# Substitutions in a minibinder designed against an Rrf2 family transcriptional regulator

The starting design is a 67-residue minibinder that lays its second and third helices against the target, an Rrf2 family transcriptional regulator from a candidate division WOR-3 bacterium.

Starting design: SMSLKEVVEKIKRMAEEDDYEDDEVDELQMIAAEFEEPHSENLDEILQLLENGKVKEAREKMEEYLN

Target, possibly one domain of the full protein: MVKISQKTRYAVRALIRLSTYGNEGTTLKQISFKENIPLKFLEQIFSALVKAGILESKRGAEGGYRLKKDLSEITLYEVMKALREDVKLARCFDFVKKECPLAEYCSVESFWKELQNKITKIFEETTLGRK

The two are predicted to dock like this:
């Protein structure tokens, strides 16, 4: 089963909310309030997104953040990668691999690997904004 | 809510036993964010490894954090 973590769901919501403030962006507190995301958790998320080049922090004591590119140019995959999220099937795939260390299970591993690649491609093609 | 010690012990047990739910990781990530640095950043990294199923790496990072 594919699950999107709470951290990734909050990041997506926060980025979409941030986009509503235009090129000027807004403060972490404003987004935390509007999206009901704990401020410290949002701070961790945005720090990672800045390091990944998705956001930039604004200079000064007031702080704040703005998008470095349009939502239509930000993929779900790059958001997840910035948060160090792997695009993986549920841990049941890892459980099957633990049970099958022998070479005769190569076809089963290949099947799951192919499925994983298709899911990854979907995330790579999914943007936060419409064209 | 849970203290730093309680969170550290729970994460340590989760990694050692390789037995935890994704929802537990989600909850602990939010709790750990409230701690002072460097605890919040280190625990977030360990929890992220657990979220990704990288249990061995999570154990290694926990050992580094505790030392």
């Amino acid at each position: 089963m594919v699950k999107i973590s709470q951290k990734t769901r909050y990041a997506v919501r926060a980025l979409i909310r941030l986009s509503t403030y235009g090129n000027e962006g807004t403060t972490l507190k404003q987004i935390s309030f509007k999206e009901n995301i704990p401020l410290k958790f949002l701070e961790q998320i945005f720090s990672a997104l800045v390091k990944a080049g998705i956001l930039e922090s604004k200079r000064g004591a007031e702080g704040g953040y703005r998008l470095k590119k349009d939502l239509s140019e930000i993929t779900l995959y790059e958001v997840m990668k910035a948060l160090r999220e792997d695009v993986k099937l549920a841990r049941c795939f890892d459980f099957v691999k633990k049970e099958c260390p022998l070479a005769e299970y190569c076809s089963v591993e290949s099947f799951w690997k192919e499925l994983q690649n298709k899911i990854t491609k979907i995330f790579e093609e999914t943007t936060l904004g419409r064209k | 809510s849970m203290s730093l010690k309680e969170v550290v012990e729970k994460i340590k047990r989760m990694a050692e036993e390789d037995d935890y739910e994704d929802d537990e990781v989600d909850e602990l990530q939010m709790i750990a964010a409230e701690f002072e640095e460097p605890h919040s950043e280190n625990l977030d990294e360990i929890l992220q490894l657990l979220e990704n199923g990288k249990v061995k790496e999570a154990r290694e990072k926990m050992e580094e954090y505790l030392n």

On binder helix 2, Asp22, Asp23 and Asp26 gather around target Lys3, while Gln29, Met30 and Ala33 cover target Phe41. Helix 3 runs past target Lys7 and the target loop containing Arg84, Glu85 and Asp86. All structures and outcomes here are computed predictions and may not reflect real binding. Each round modifies the working design, the best so far, and is judged against it.

Round 1. The substitutions p.Ala33Tyr and p.Leu50Asp alter a helix 2 alanine that rests against target Lys40 and Phe41, and a helix 3 leucine without steady target contact. The variant's predicted affinity is lower than that of the starting design, which stays. No reliable pose emerges. Tyrosine may be too bulky, or aspartate may disturb the binder's fold; the effects cannot be separated.

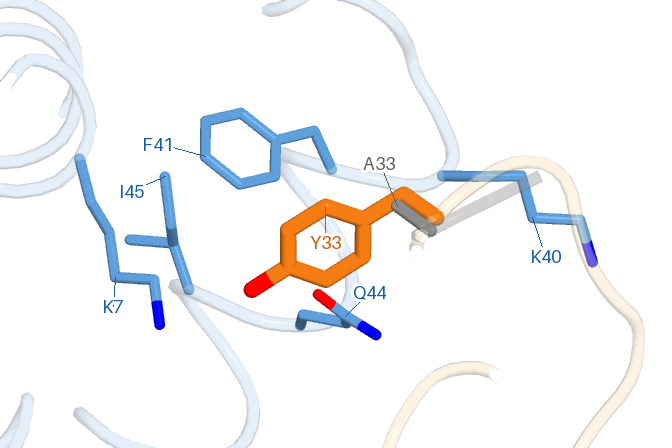
Substitution p.Ala33Tyr is overlaid on the earlier pose near target Lys40 and Phe41, with the old side chain gray, the new one orange and target residues blue. In every panel, a dashed line is a polar contact in that particular model; only those that persist from model to model count as bonds in the text.

Round 2. Here p.Gln29Arg replaces a helix 2 contact with target Phe41, and p.Glu51Asp shortens a helix 3 acid lying near target Glu85. The computed binding call is a loss, and neither is kept. The variant cannot be placed with confidence. Arginine may suit the aromatic patch poorly, while aspartate retains the negative charge that probably opposes Glu85.

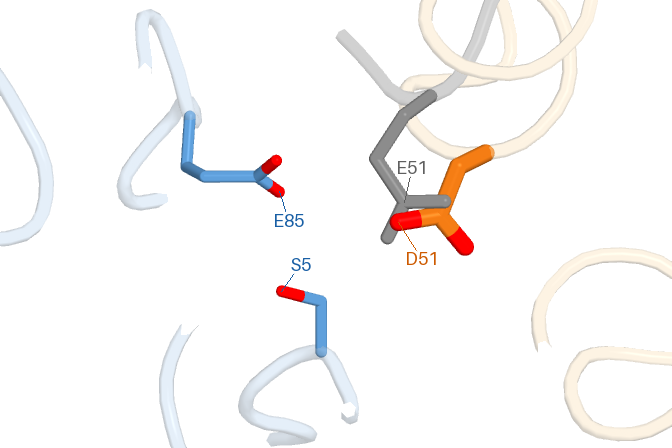
Substitution p.Glu51Asp is shown with target Ser5 and Glu85.

Round 3. Substitution p.Leu49Asn puts a polar amide in place of a helix 3 leucine that has no lasting contact with the target. The variant is predicted to bind far more avidly and becomes the working design. Asn49 also lacks a steady target partner, but binder Glu51 now meets target Ser5. Helix 3 may settle differently, although the contacts do not explain so large a gain.

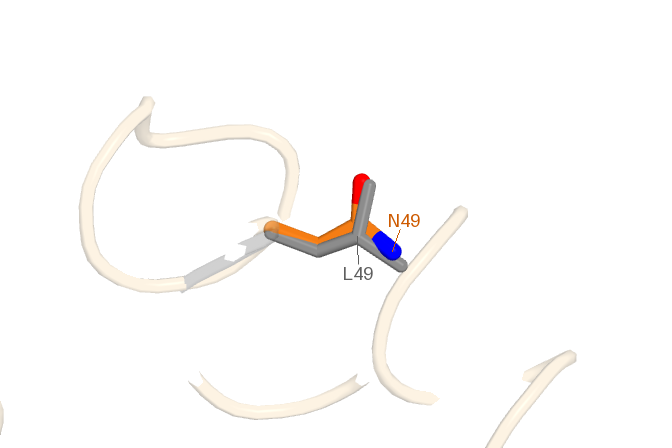
Substitution p.Leu49Asn is shown with no target residue near enough to draw.

Round 4. Substitutions p.Glu34Ser and p.Glu41Asp shorten a helix 2 glutamate lying against target Lys40 and a helix 3 glutamate with no steady partner at this stage. Modelled affinity seems far lower, and the pair is discarded. The binding pose is uncertain. Removing a long acidic side chain from beside the lysine is a plausible cause, though p.Glu41Asp may contribute.

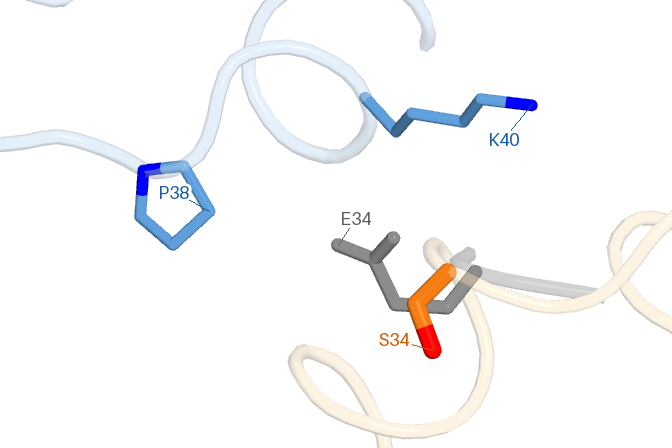
Substitution p.Glu34Ser is shown with target Pro38 and Lys40.

Round 5. In helix 3, p.Ile46Ala trims a residue without steady target contact, and p.Glu51Trp replaces the acid that touches target Ser5 near Glu85. The predicted binding call is a gain, and both join Asn49 in the working design. Trp51 lies against target Lys3, Ile4, Ser5, Glu85 and Lys88, with a hydrogen bond to Glu85 and a backbone hydrogen bond to Lys88. Binder Asp22 gains a salt bridge to target Lys3, while Ala46 finds no partner. The broad indole probably adds packing and relieves charge repulsion, but its share of the gain is not isolated.

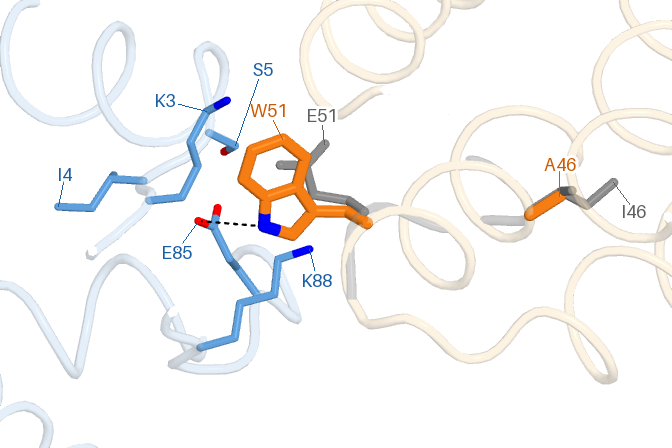
Substitutions p.Glu51Trp and p.Ile46Ala are shown with target Lys3, Ile4, Ser5, Glu85 and Lys88.

Round 6. Substitution p.Asp26His changes a helix 2 residue that touches target Gln6 and hydrogen-bonds to its backbone. The variant is expected to bind far less avidly and is dropped. No dependable pose is found. A compact carboxylate is a good acceptor for backbone amides near the start of a helix, a role the larger imidazole probably cannot fill.

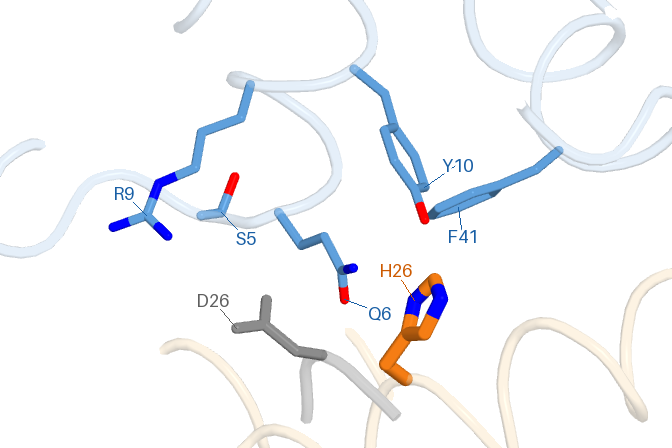
Substitution p.Asp26His is shown with target Ser5, Gln6, Arg9 and Tyr10.

Round 7. Substitution p.Glu34Met alters the neighbor of target Lys40, and p.Asn52Asp alters a helix 3 amide that hydrogen-bonds to the backbone of target Arg84 and Asp86. Predicted affinity appears far lower, so the working design stands. Met34 still touches Lys40, but binder Ala33 no longer does. Asp52 keeps the Asp86 bond and loses the Arg84 bond; both it and binder Gln48 now touch target Glu85. Aspartate's lack of a donor and its like charge beside Asp86 are likely liabilities, though Met34 may share responsibility.

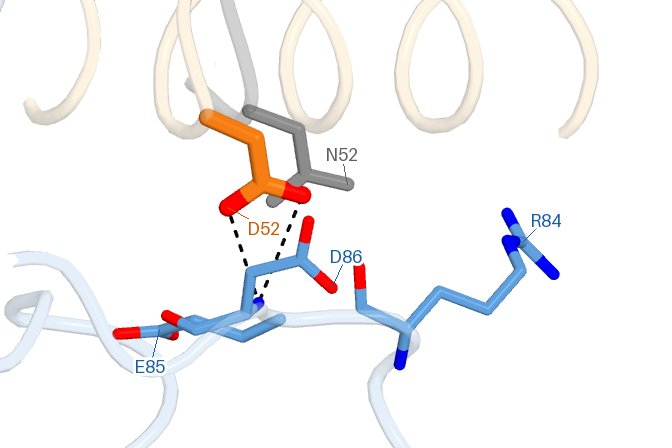
Substitution p.Asn52Asp is shown with target Arg84, Glu85 and Asp86.

Round 8. Substitution p.Asp22Phe replaces the helix 2 acid that now forms salt bridges with target Lys3 and Lys88. The computed binding call is a large loss, and Asp22 stays. The variant has no well-defined placement. A phenyl ring cannot form those salt bridges, and its bulk may also interfere.

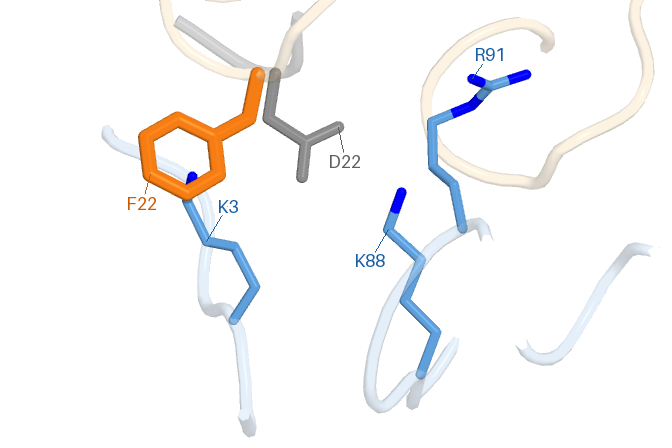
Substitution p.Asp22Phe is overlaid on the earlier pose near target Lys3, Lys88 and Arg91.

Round 9. Substitution p.Asp22Leu puts an aliphatic side chain at the same lysine-bridging position. The variant is predicted to bind far less avidly and is set aside. Its pose is again unresolved. Since aromatic and aliphatic replacements fare alike, the missing charge is a likelier explanation than ring shape.

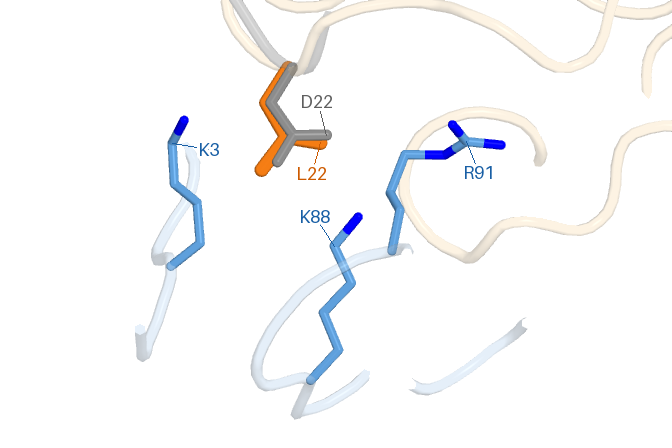
Substitution p.Asp22Leu is overlaid on the earlier pose near target Lys3, Lys88 and Arg91.

Round 10. Substitution p.Glu45Arg reverses a helix 3 charge that only grazes target Arg84, and p.Lys54Leu replaces a loop lysine salt-bridged to target Asp86. Modelled affinity seems much lower, and neither is retained. Arg45 brings positive charge close to Arg84, and Leu54 has no steady target contact. Both changes plausibly spoil the charge match with this target loop.

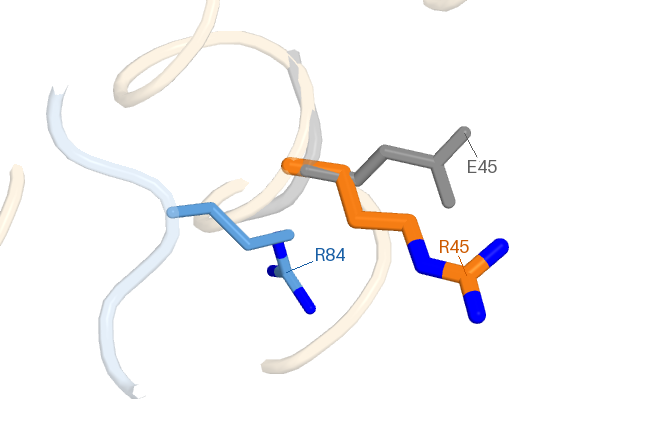
Substitution p.Glu45Arg is shown with target Arg84.

Round 11. Substitution p.Asn52Glu exchanges the amide bonded to the backbone of target Arg84 and Asp86 for a longer acid. The predicted binding call is a large loss, and Asn52 remains. No trustworthy pose results. Together with round 7, this suggests that a neutral hydrogen-bond donor suits the site beside target Glu85 and Asp86 better than a carboxylate.

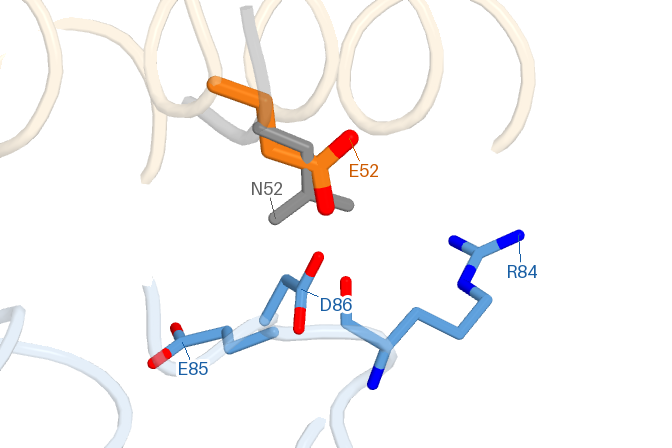
Substitution p.Asn52Glu is shown with target Arg84, Glu85 and Asp86.

Round 12. Substitution p.Gln29Val shortens the helix 2 residue that leans on target Phe41. The variant is expected to bind much less avidly and is not adopted. Its position on the target is uncertain. Although hydrophobic, valine may not reach the ring, and its branching near the backbone is less favorable in a helix.

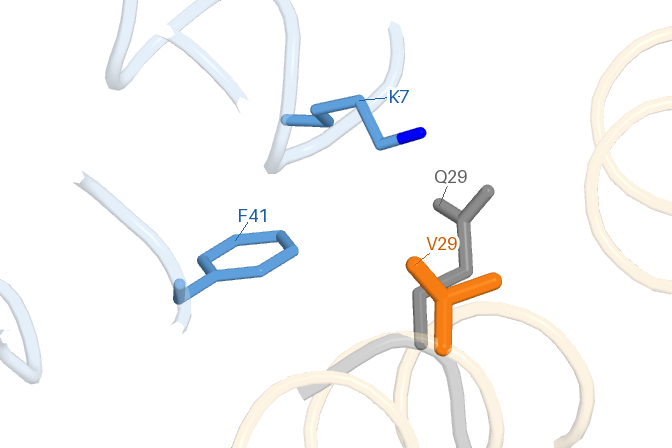
Substitution p.Gln29Val is overlaid on the earlier pose near target Lys7 and Phe41.

Round 13. Substitutions p.Gln29Glu and p.Met30His change that glutamine and the adjacent methionine, which nestles among target Tyr10, Pro38 and Phe41. Computed affinity appears far lower, and both are rejected. The complex cannot be modelled reliably. A charge and a rigid polar ring probably suit this nonpolar patch poorly, although neither is tested alone.

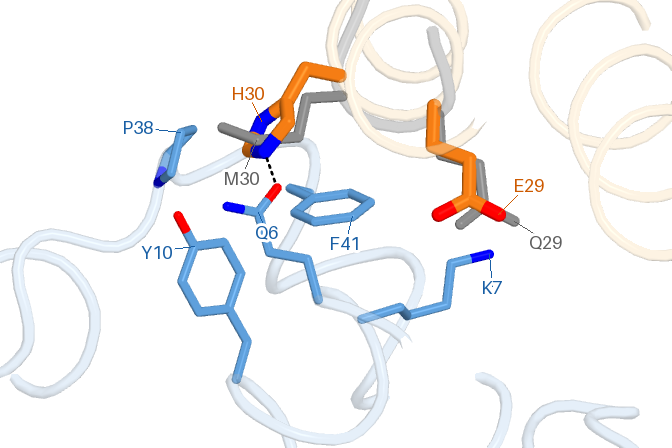
Substitutions p.Met30His and p.Gln29Glu are shown with target Tyr10, Pro38 and Phe41.

Round 14. Substitution p.Gln48Glu adds charge to a helix 3 residue resting against target Arg84. The modelled binding call is a loss, and Gln48 stays. Glu48 still touches Arg84 and forms a salt bridge with target Lys7, but it also presses against target Glu85, which loses its hydrogen bond with binder Trp51. Repulsion and the lost bond apparently outweigh the new bridge.

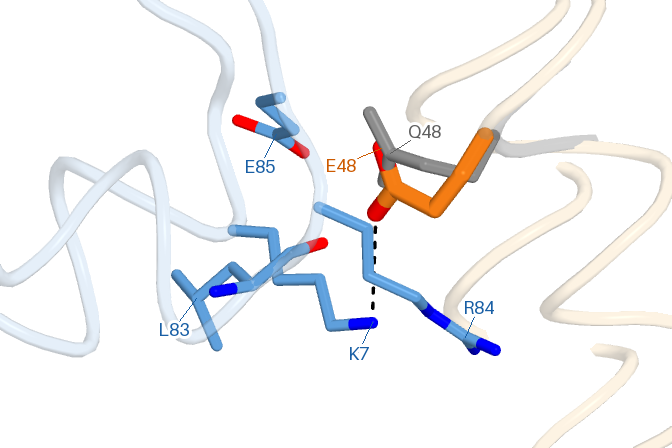
Substitution p.Gln48Glu is shown with target Lys7, Arg84 and Glu85.

Round 15. Substitutions p.Ala33Gly and p.Glu34Tyr alter helix 2 neighbors that both contact target Lys40, with the alanine also meeting Phe41. The variant is predicted to bind far less avidly and is discarded. It yields no convincing pose. Glycine may loosen the helix and remove a useful methyl group, while tyrosine gives up the acid beside Lys40.

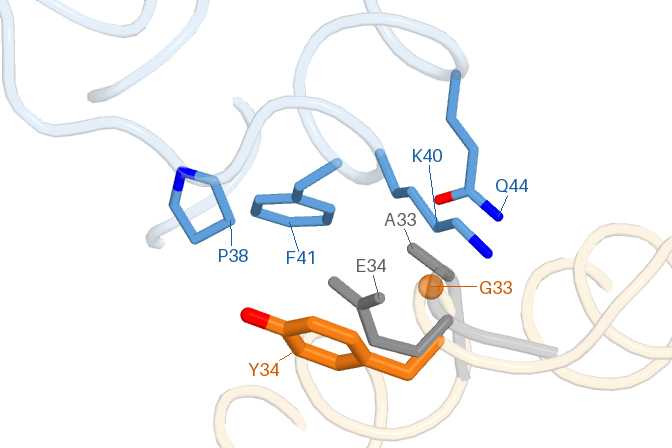
Substitutions p.Ala33Gly and p.Glu34Tyr are shown with target Pro38, Lys40 and Phe41.

Round 16. Substitution p.Gln48Leu places a hydrophobic side chain where glutamine meets target Arg84. Predicted affinity seems far lower, leaving the working design unchanged. Leu48 keeps that contact, but binder Asp22 loses its salt bridge to target Lys3, and binder Asp44 loses its bridge to target Arg84 and its contact with Gln44. Leucine may fit these charged surroundings poorly enough to shift the whole binder.

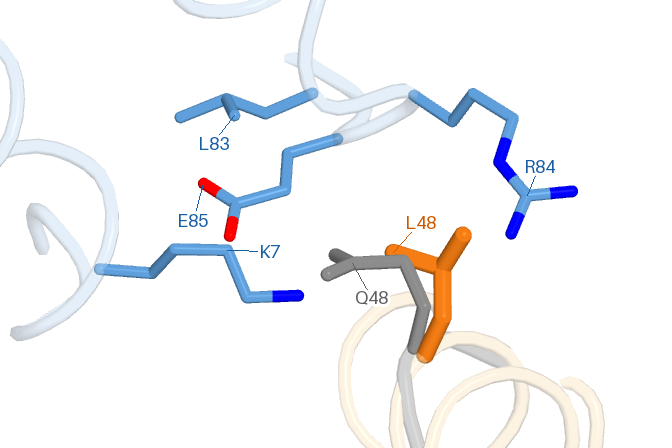
Substitution p.Gln48Leu is shown with target Lys7, Leu83, Arg84 and Glu85.

Round 17. Substitutions p.Asp22Gly and p.Asp26Arg replace the helix 2 partner of target Lys3 and Lys88 and the acceptor for the target Gln6 backbone. The computed binding call is a large loss, and both aspartates stay. No secure placement is obtained. As in rounds 6, 8 and 9, losing the carboxylates probably matters, and arginine may add repulsion from this basic surface.

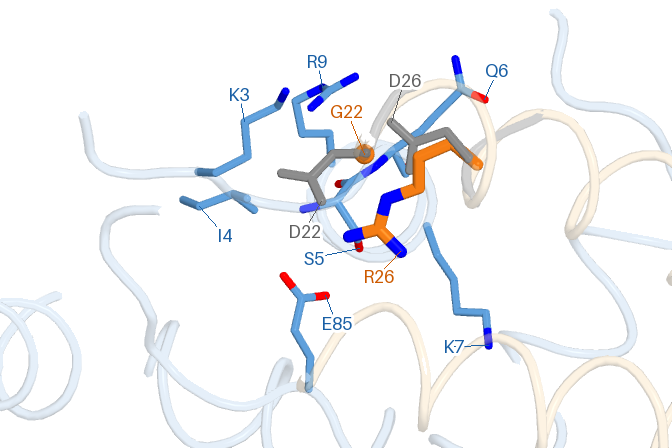
Substitutions p.Asp26Arg and p.Asp22Gly are overlaid on the earlier pose near target Lys3, Gln6, Lys7 and Arg9.

Round 18. Substitution p.Asp44Asn neutralizes a helix 3 acid that bridges target Lys7 and Arg84 and touches target Gln44. The variant is expected to bind far less avidly and is not kept. Asn44 retains the Gln44 contact and hydrogen-bonds to Lys7, but the salt bridges disappear. Binder Gln48 leaves Arg84 for a hydrogen bond to the target Leu83 backbone. Binder Asp22 also loses its bridge to target Lys3, and Trp51 its hydrogen bond to target Glu85. With side-chain shape nearly unchanged, charge is the likely requirement.

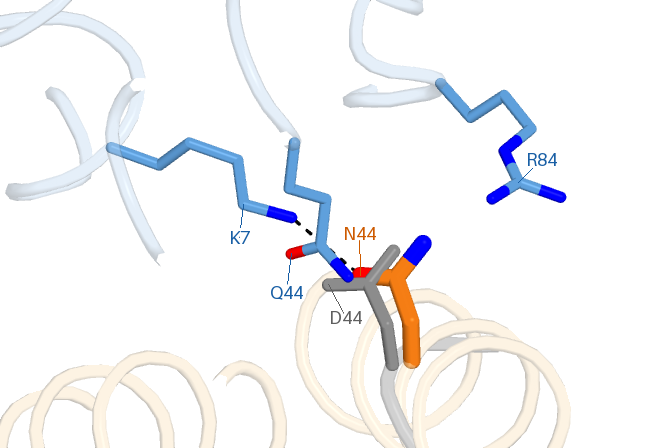
Substitution p.Asp44Asn is shown with target Lys7, Gln44 and Arg84.

The best design overall comes from round 5 and carries p.Ile46Ala, p.Leu49Asn and p.Glu51Trp. Its predicted binding is far better than that of the starting design, and its interface is modelled with confidence.

Final design: SMSLKEVVEKIKRMAEEDDYEDDEVDELQMIAAEFEEPHSENLDEALQNLWNGKVKEAREKMEEYLN

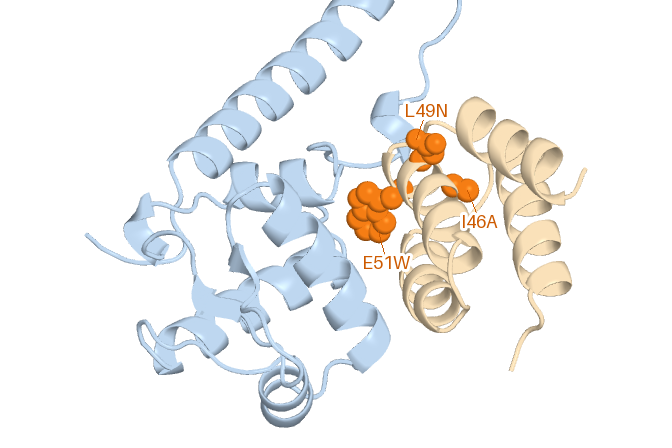
The whole final complex is shown with the target pale blue, the binder pale orange and side chains that differ from the start as orange spheres.

The predictions favor a binder that meets this target's basic residues with acids: Asp22 at target Lys3 and Lys88, and Asp44 at target Lys7 and Arg84. Binder Asp18, Asp23 and Glu41 add salt bridges to target Arg91, Lys3 and Arg84, respectively, and Asp26 supplies a compact acceptor for the target Gln6 backbone. Around target Phe41 and Lys40, they favor a long neutral Gln29, a flexible nonpolar Met30, a small Ala33 and an acidic Glu34, although the last three are varied only in combinations.

Along the target loop from Arg84 to Lys88, the predictions favor neutral amides at binder positions 48 and 52 and, on evidence from paired substitutions, a large aromatic donor at 51 and lysine at 54. They disfavor extra acids beside target Glu85 and Asp86, added positive charge facing the basic patches, and hydrophobic replacements at binder positions 22, 29 and 48. They also favor asparagine over leucine at binder position 49, so residues without direct target contact deserve attention too.